The target is serine acetyltransferase from Azospirillum.

Target sequence: MQDAPRYTYRQTVAADAVRYGGGSGLGAVLKLLAGNRMFRVTFTLRSCQAANRMTGPLRKPLLTTCRLLHRWTQHSAAMDLPWETEVGPGLRILHGWGLVVNANARIGANVTLFHGVTLGQKDDLLPGGRVTHYPELGDGVWVGPHAVVIGVPIGDECIVAASTVVTKPMPRRTVVAGNPGKAVAEVTIPDIPHPAPVGDFAVTAAMAEPAAVPG

Starting binder sequence: GLDIEREFSEEMLDLMSYNPETGQVYFRLDAGQPELAEAAVNLYAALSPEEQAEFRRQLREYEARKAS

In silico complex, binder last:
């Protein structure tokens, strides 16, 4: 059972649109739908999820239509971003070719994904059976071209450098590089605001202080 | 040897700072120019650990010159 979303369909689409620099209004959304294949993929993902939350006789035909459109937009943009994937508002996909996202991944708000990124699962074979871990990206994470995140959490506001293979959890505000991925630098919280959501979104909520790390 | 002003553009160096308390380089995210930020990160990440140490030394000098 999905809980009710924190943001409406319209608020989420507007937050996505802001990440492409054109504003959040209907005109900006229509321009992006016409000209940006990466935005079209996120738009149809949001549409599938909105249709899935409906009740009544129109749910099934609308969801089916949205899922067919999402298959087309994914094919047109040459990426796999399953409609079931939990994706926070403000997703920005750059170039997009070859992006592959596991359906059980969790992607936070204001994430940036470059082309060729893989967000894949990790299976551990344990005496009690297989345990599967799914990748999680915190808020404001940037994942560079051809980086691979294998079933681990990446803290808020990290940058994953190009071609990095991340196999261990990474703390917030870290630049991660290499194979295997390691912390190589820090990232400061920029004064550049996260996308302003339409209506009830509050930018300052995304700036909550991290929990203290025990020594 | 490494010369950070030859290898990095001024725009890239302006995204980077030296943190004397941790001894690490840190980057400022730039949502308006994500490719520039990504490129700066990738150039730094491609340096060997020894080159990264030299980068940090030169970045401190660069920042001191820009402040004067």
């Amino acid at each position: 059972m999905q809980d009710a979303p924190r943001y409406t369909y319209r608020q989420t689409v507007a937050a996505d649109a802001v990440r492409y620099g054109g504003g959040s209004g209907l005109g900006a959304v229509l321009k992006l739908l016409a000209g940006n294949r990466m935005f079209r993929v996120t738009f149809t993902l949001r549409s599938c999820q909105a249709a899935n939350r409906m009740t009544g006789p129109l749910r099934k035909p609308l969801l089916t239509t949205c899922r067919l459109l999402h298959r087309w937009t994914q094919h047109s943009a040459a990426m796999d971003l399953p409609w079931e994937t939990e994706v926070g508002p403000g997703l920005r996909i750059l170039h997009g070719w070859g992006l592959v996202v596991n359906a059980n991944a969790r992607i936070g708000a204001n994430v940036t994904l470059f082309h060729g990124v893989t967000l894949g699962q990790k299976d551990d074979l344990l005496p009690g059976g297989r345990v599967t871990h799914y990748p999680e990206l915190g808020d404001g994470v940037w994942v560079g071209p051809h980086a691979v995140v294998i079933g681990v959490p990446i803290g808020d506001e990290c940058i994953v450098a190009a071609s990095t293979v991340v196999t261990k959890p990474m703390p917030r505000r870290t630049v991660v590089a290499g194979n295997p991925g390691k912390a190589v630098a820090e990232v400061t919280i920029p004064d550049i605001p996260h996308p302003a959501p339409v209506g009830d979104f509050a930018v300052t909520a995304a700036m909550a202080e991290p929990a203290a790390v025990p020594g | 040897g490494l010369d950070i002003e030859r290898e990095f553009s001024e725009e890239m160096l302006d995204l980077m700072s030296y943190n004397p308390e941790t001894g690490q380089v840190y980057f400022r995210l730039d949502a308006g120019q994500p490719e520039l930020a990504e490129a700066a990160v990738n150039l730094y990440a491609a340096l060997s650990p020894e080159e990264q140490a030299e980068f940090r030394r030169q970045l401190r000098e660069y920042e001191a010159r820009k402040a004067s």

Every structure here is a computed model of binder and target together, and every outcome is a prediction drawn from those models, not a measurement.

## Mutant 1: V25->H

V25, in the binder's second strand, makes a backbone-to-backbone hydrogen bond with target E186. What happens when it becomes histidine?

Prediction: The mutant scores below the starting design, which remains the incumbent, the best design so far. The model cannot place the mutant reliably. Valine favors strands, so it may help hold this backbone in shape for pairing.

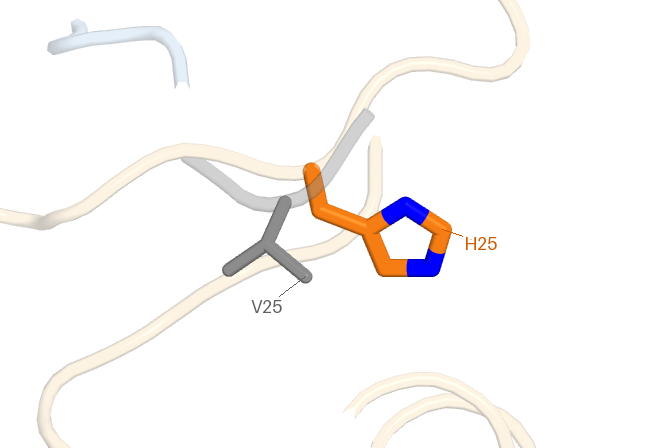
V25->H laid onto the earlier design's pose, with the old side chain gray and the new one orange; target residues, blue in the close-ups, are too distant to appear here. Each close-up shows one of several predicted models, with close polar atoms joined by dashes; some don't hold up in repeat predictions, and the text doesn't count them.

## Mutant 2: V41->M

V41, in the binder's second helix, rests against target I159 and A161. How does a longer nonpolar residue, methionine, fare there?

Prediction: The mutation is predicted to destabilize the complex, so valine stays. No dependable binding arrangement emerges. The likely difficulty is shape, since a spot that suits compact valine may lack room for a long chain.

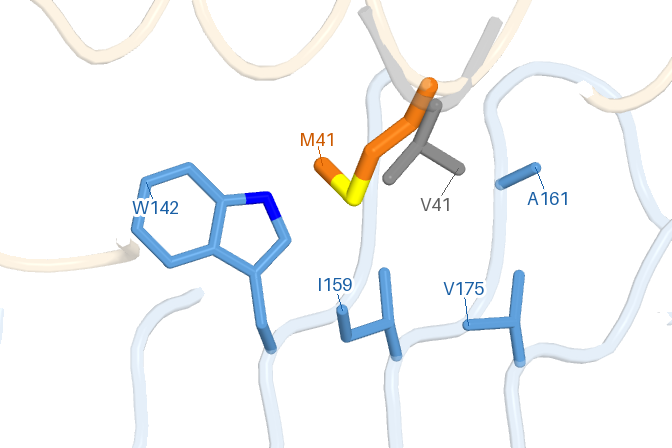
V41->M with target W142, I159, A161 and V175.

## Mutant 3: Y26->V

Y26, in the binder's second strand, lies against target E186 and T188. What comes of trading its aromatic ring for valine?

Prediction: This mutant scores above the incumbent and replaces it. V26 keeps both neighbors and adds target V187, while binder A31 gains contact with target I192. Valine branches close to the backbone and favors an extended conformation, which may seat the strand better against the target's.

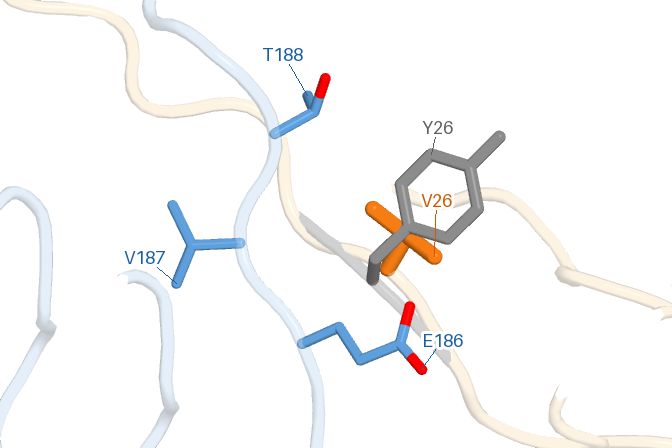
Y26->V with target E186, V187 and T188.

## Mutant 4: R28->H

Farther along that binder strand, R28 leans on target T188. Does histidine, shorter and mostly uncharged, make a difference?

Prediction: The two designs score about level, and arginine stays. H28 still touches T188, suggesting that this contact needs no positive charge. Binder Q24 loses its contact with target V213 at no evident cost.

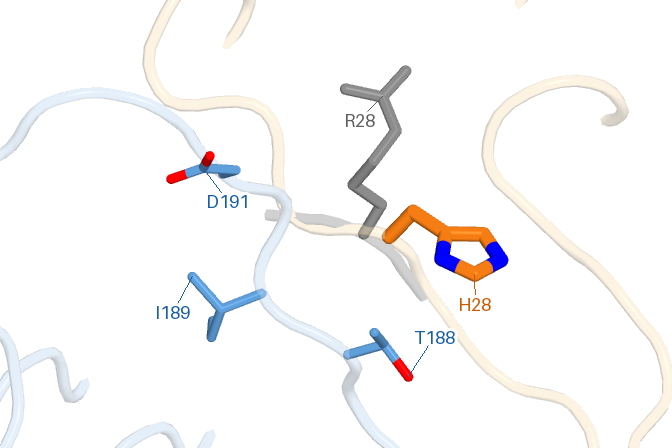
R28->H with target T188, I189 and D191.

## Mutant 5: Q24->S

Binder Q24, also in the second strand, touches target E186 and V213. What does shortening it to serine do?

Prediction: Modelled binding is essentially unchanged, so the incumbent stands. S24 touches target E186 and hydrogen-bonds to it but does not reach V213, and binder A31 parts from target I192. The gain and the losses may cancel, or each may matter little.

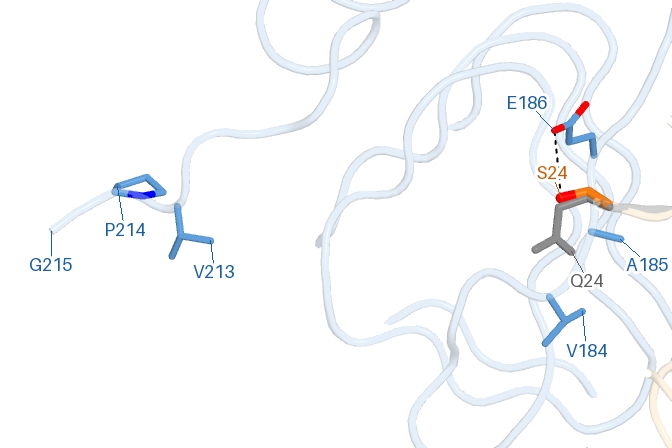
Q24->S with target residues including V184, A185, E186 and V213.

## Mutant 6: A31->D

A31 sits in a binder loop, making a backbone hydrogen bond to target R92 and touching target I192. How is a negatively charged aspartate received here?

Prediction: The mutation is predicted to stabilize the complex and is carried forward alongside V26. D31 preserves alanine's contacts and adds salt bridges to target R19 and R92, although binder Q24 loses target V213. Pairing a carboxylate with these positive arginines probably accounts for the gain.

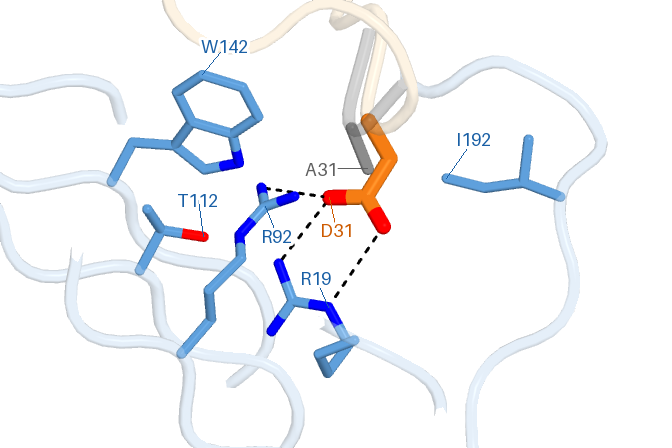
A31->D with target R19, R92, T112, W142 and I192.

## Mutant 7: R28->N

In the incumbent, strand residue R28 contacts target T188 and P190. What follows if it becomes a small, neutral asparagine?

Prediction: The mutant scores about the same and is not kept. N28 hydrogen-bonds to target T188 but gives up the packing that arginine had. The exchange seems roughly even, perhaps because neither interaction contributes much.

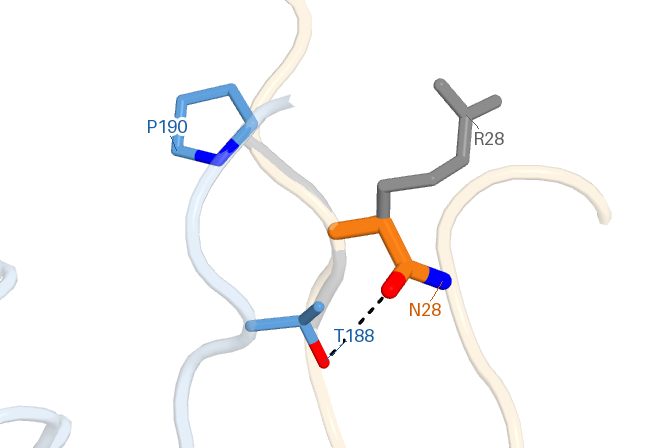
R28->N with target T188 and P190.

## Mutant 8: L29->E

Binder loop residue L29 nestles among target W142, I159, V187, I189 and P190, and its backbone pairs with that of target T188. What is the effect of glutamate?

Prediction: Modelled binding is far weaker, and leucine stays. E29 hydrogen-bonds to W142 and still touches it and P190, but the other packing and the backbone bond disappear. Binder D31 also loses target I192. Burying a charge among nonpolar groups means stripping away its water, a cost that a hydrogen bond probably cannot repay.

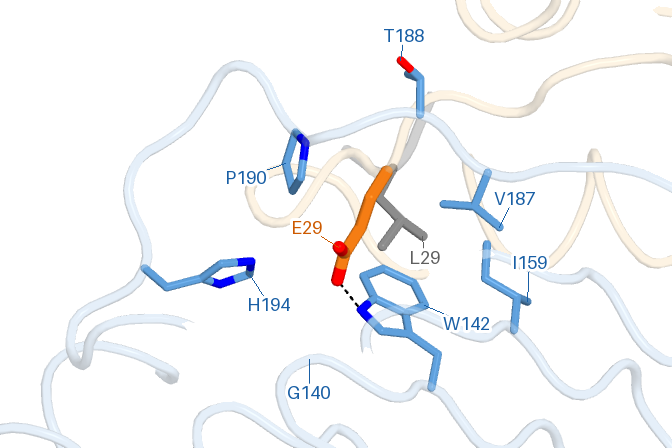
L29->E with target residues including W142, I159, V187, T188 and P190.

## Mutant 9: F27->G

F27, in the binder's second strand, packs against target V175 and A185, and its backbone hydrogen-bonds to those of target E186 and T188. What happens with glycine, which has no side chain?

Prediction: The mutant scores far below the incumbent and is dropped. Its position on the target is too uncertain to assign contacts. Glycine removes the ring and loosens the backbone, so it plausibly undermines both packing and strand pairing.

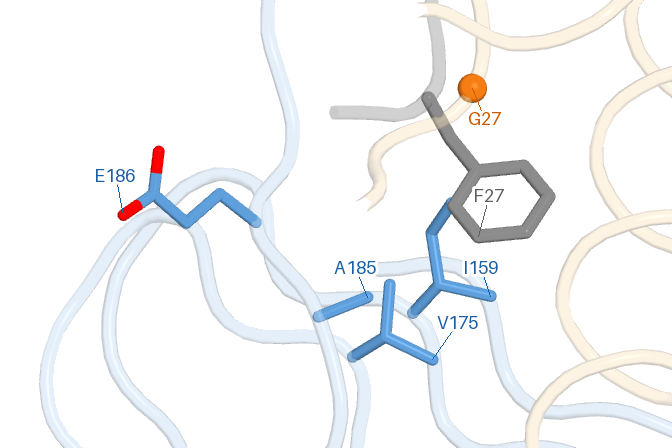
F27->G laid onto the earlier design's pose, with target I159, V175, A185 and E186.

## Mutant 10: Y44->R

Y44, in the binder's second helix, only grazes target V184 and A185. How does arginine compare?

Prediction: Arginine is predicted to destabilize the complex severely, so tyrosine remains. The model finds no trustworthy placement, and tyrosine's light contacts do not explain so large an effect. The ring may support the binder's own fold, or a charge may be unwelcome beside these nonpolar residues.

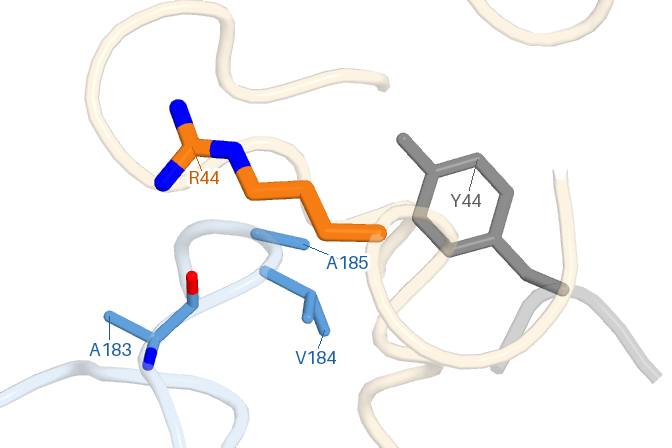
Y44->R laid onto the earlier design's pose, with target A183, V184 and A185.

## Mutant 11: R28->M

Binder R28 lies along target T188 and P190. What if methionine supplies a similarly flexible chain without the charge?

Prediction: There is no appreciable change in modelled binding, and the incumbent is retained. M28 touches T188 but not P190, which suggests that both the charge and the proline contact are dispensable at this position.

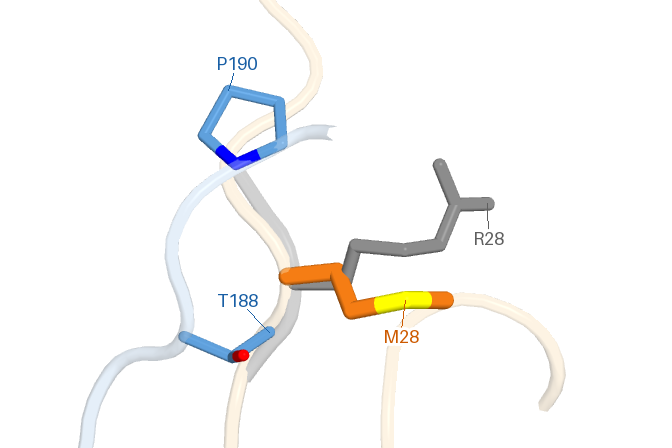
R28->M with target T188 and P190.

## Mutant 12: T22->Y

T22, in the loop before the binder's second strand, touches target E186 and hydrogen-bonds to it. How does tyrosine, which carries its hydroxyl on a ring, perform?

Prediction: It scores below the incumbent, and threonine is kept. Y22 still contacts E186, but the hydrogen bond is gone. Tyrosine's hydroxyl likely sits too far from the backbone to meet the carboxylate as threonine's can.

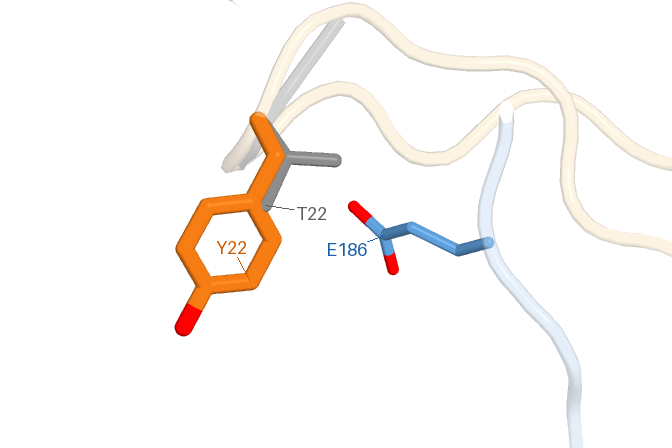
T22->Y with target E186.

## Mutant 13: A45->L

A45, in the binder's second helix, brushes target A161 and A177. What does the extra nonpolar bulk of leucine bring?

Prediction: Computed binding is much weaker, so alanine stays. L45 packs against target A177, but binder V41 loses its packing with target A161, as does binder N42 with target A162. The larger side chain appears to wedge the helix away from the surface.

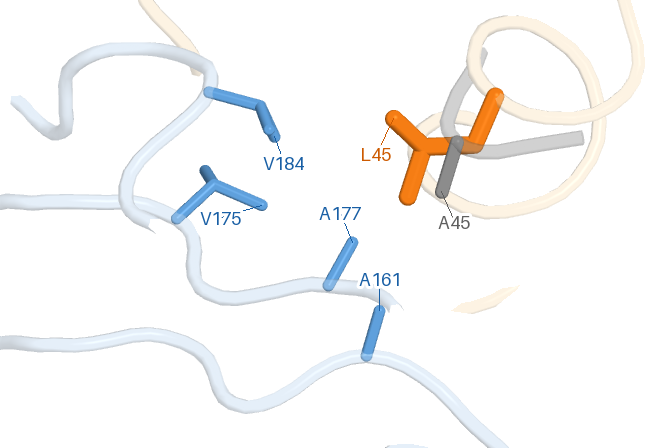
A45->L with target A161, V175, A177 and V184.

## Mutant 14: E38->D

E38, in the same binder helix, rests on target F114 and P145. What changes when aspartate holds the same charge on a shorter chain?

Prediction: The mutant roughly ties with the incumbent and is set aside. D38 keeps F114 but no longer reaches P145, and binder D31 loses target I192. Perhaps neither acid draws much benefit from this nonpolar surface.

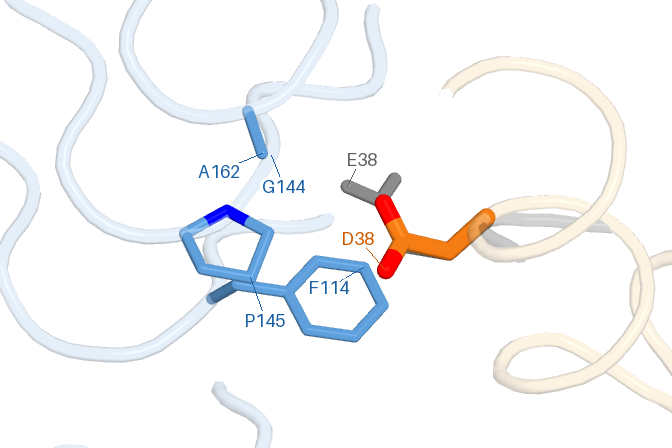
E38->D with target F114, G144, P145 and A162.

## Mutant 15: E38->M

Suppose binder E38, still against target F114 and P145, becomes methionine, similar in length but uncharged. How does the complex respond?

Prediction: Modelled binding is stronger, and this mutant becomes the incumbent. M38 retains both contacts and extends to target W142 and G144, although binder D31 loses target I192. A flexible, sulfur-containing chain probably fits these aromatic rings better than either acid, with no charge to bury.

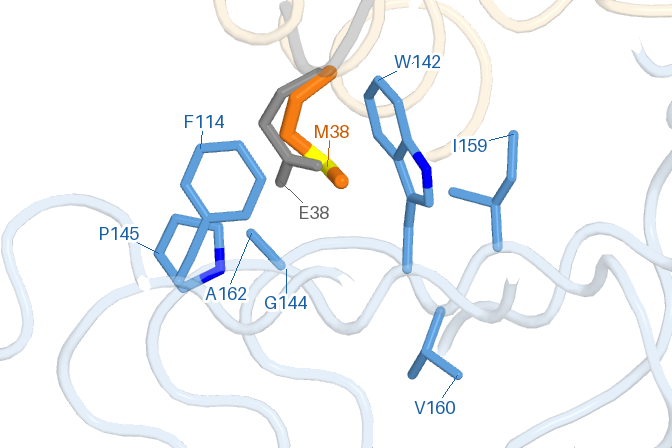
E38->M with target residues including F114, W142, G144 and P145.

## Mutant 16: R28->K

Binder R28 continues to touch target T188 and P190. Does it matter if lysine carries the positive charge instead?

Prediction: The mutant scores on a par with the incumbent, which keeps arginine. K28 makes only glancing contact with T188. With histidine, asparagine and methionine also neutral, this side chain seems to contribute little.

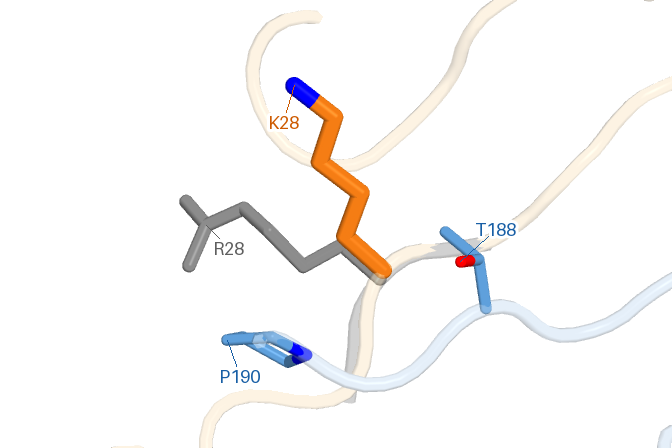
R28->K with target T188 and P190.

## Mutant 17: D31->A

Binder D31 forms salt bridges with target R19 and R92, plus a backbone hydrogen bond to R92. With M38 now in the binder, what does a return to alanine do?

Prediction: The reversal is predicted to destabilize the complex, so aspartate stays. A31 retains the backbone bond but cannot form the salt bridges, supporting the inference that charge pairing is what aspartate adds.

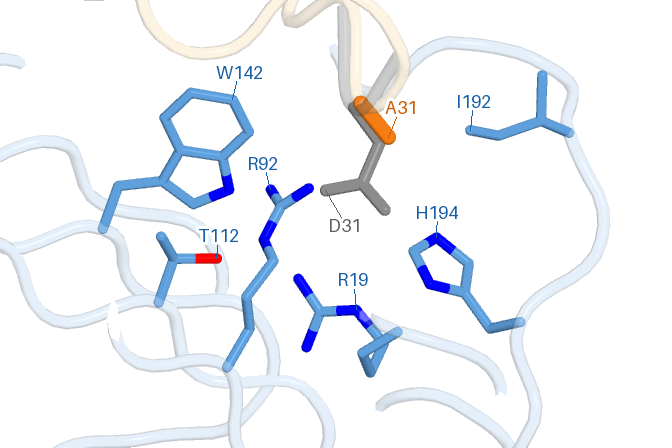
D31->A with target residues including R19, R92, W142 and I192.

## Mutant 18: Q24->R

Binder strand residue Q24 lies against the negatively charged target E186. What results from placing a positive arginine there?

Prediction: Computed binding stays about the same, and glutamine is retained. R24 touches E186 without forming a salt bridge, and binder L29 loses target P190. Having opposite charges nearby is apparently not enough, and the similar result with serine suggests a tolerant position.

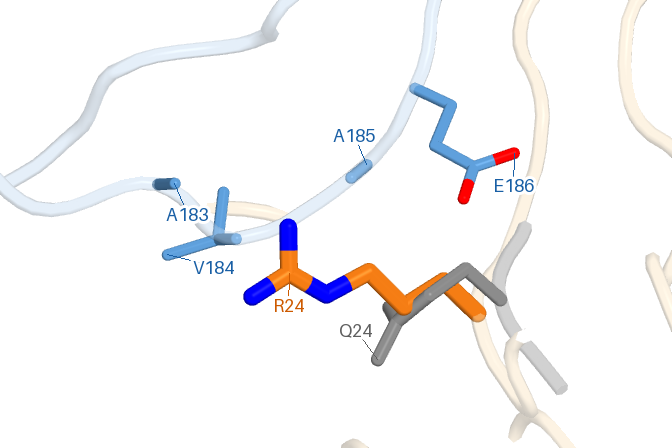
Q24->R with target A183, V184, A185 and E186.

## What the predictions favor

The best design is mutant 15, which carries Y26->V, A31->D and E38->M. It scores far above the starting design, and its interface is modelled with confidence.

Final binder sequence: GLDIEREFSEEMLDLMSYNPETGQVVFRLDDGQPELAMAAVNLYAALSPEEQAEFRRQLREYEARKAS

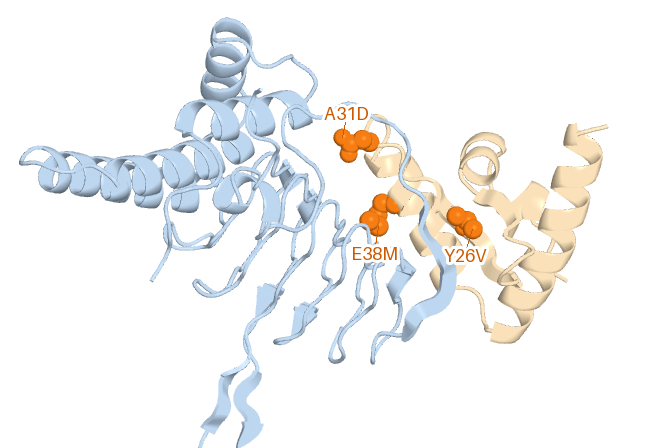
The whole final complex, with the target pale blue, the binder pale orange and the side chains that differ from the start as orange spheres.

The predictions favor a binder strand that pairs with the target strand from E186 to T188, through the backbones of binder V25, F27 and the adjoining loop residue L29. Valine is preferred to histidine at binder position 25 and to tyrosine at 26, and F27 supplies a ring to cover target V175 and A185. Binder N19 and T22 hydrogen-bond to target E186, with short, polar threonine favored over tyrosine at 22.

The target's nonpolar surface calls for nonpolar side chains of fitting size. Binder L29 sits against target W142, I159, V187 and P190, and binder M38 against target F114, W142, G144 and P145. Near target A161, the models prefer compact binder residues, V41 and A45. Charge is favored where it forms salt bridges, as binder D31 does with target R19 and R92.

Binder positions 24 and 28 tolerate every replacement tried, with no predicted gain. The changes the predictions most disfavor in the binder are an acid at 29, glycine at 27, leucine's bulk at 45 and arginine in place of Y44. The last two show that a residue with only light target contact is not necessarily free to change.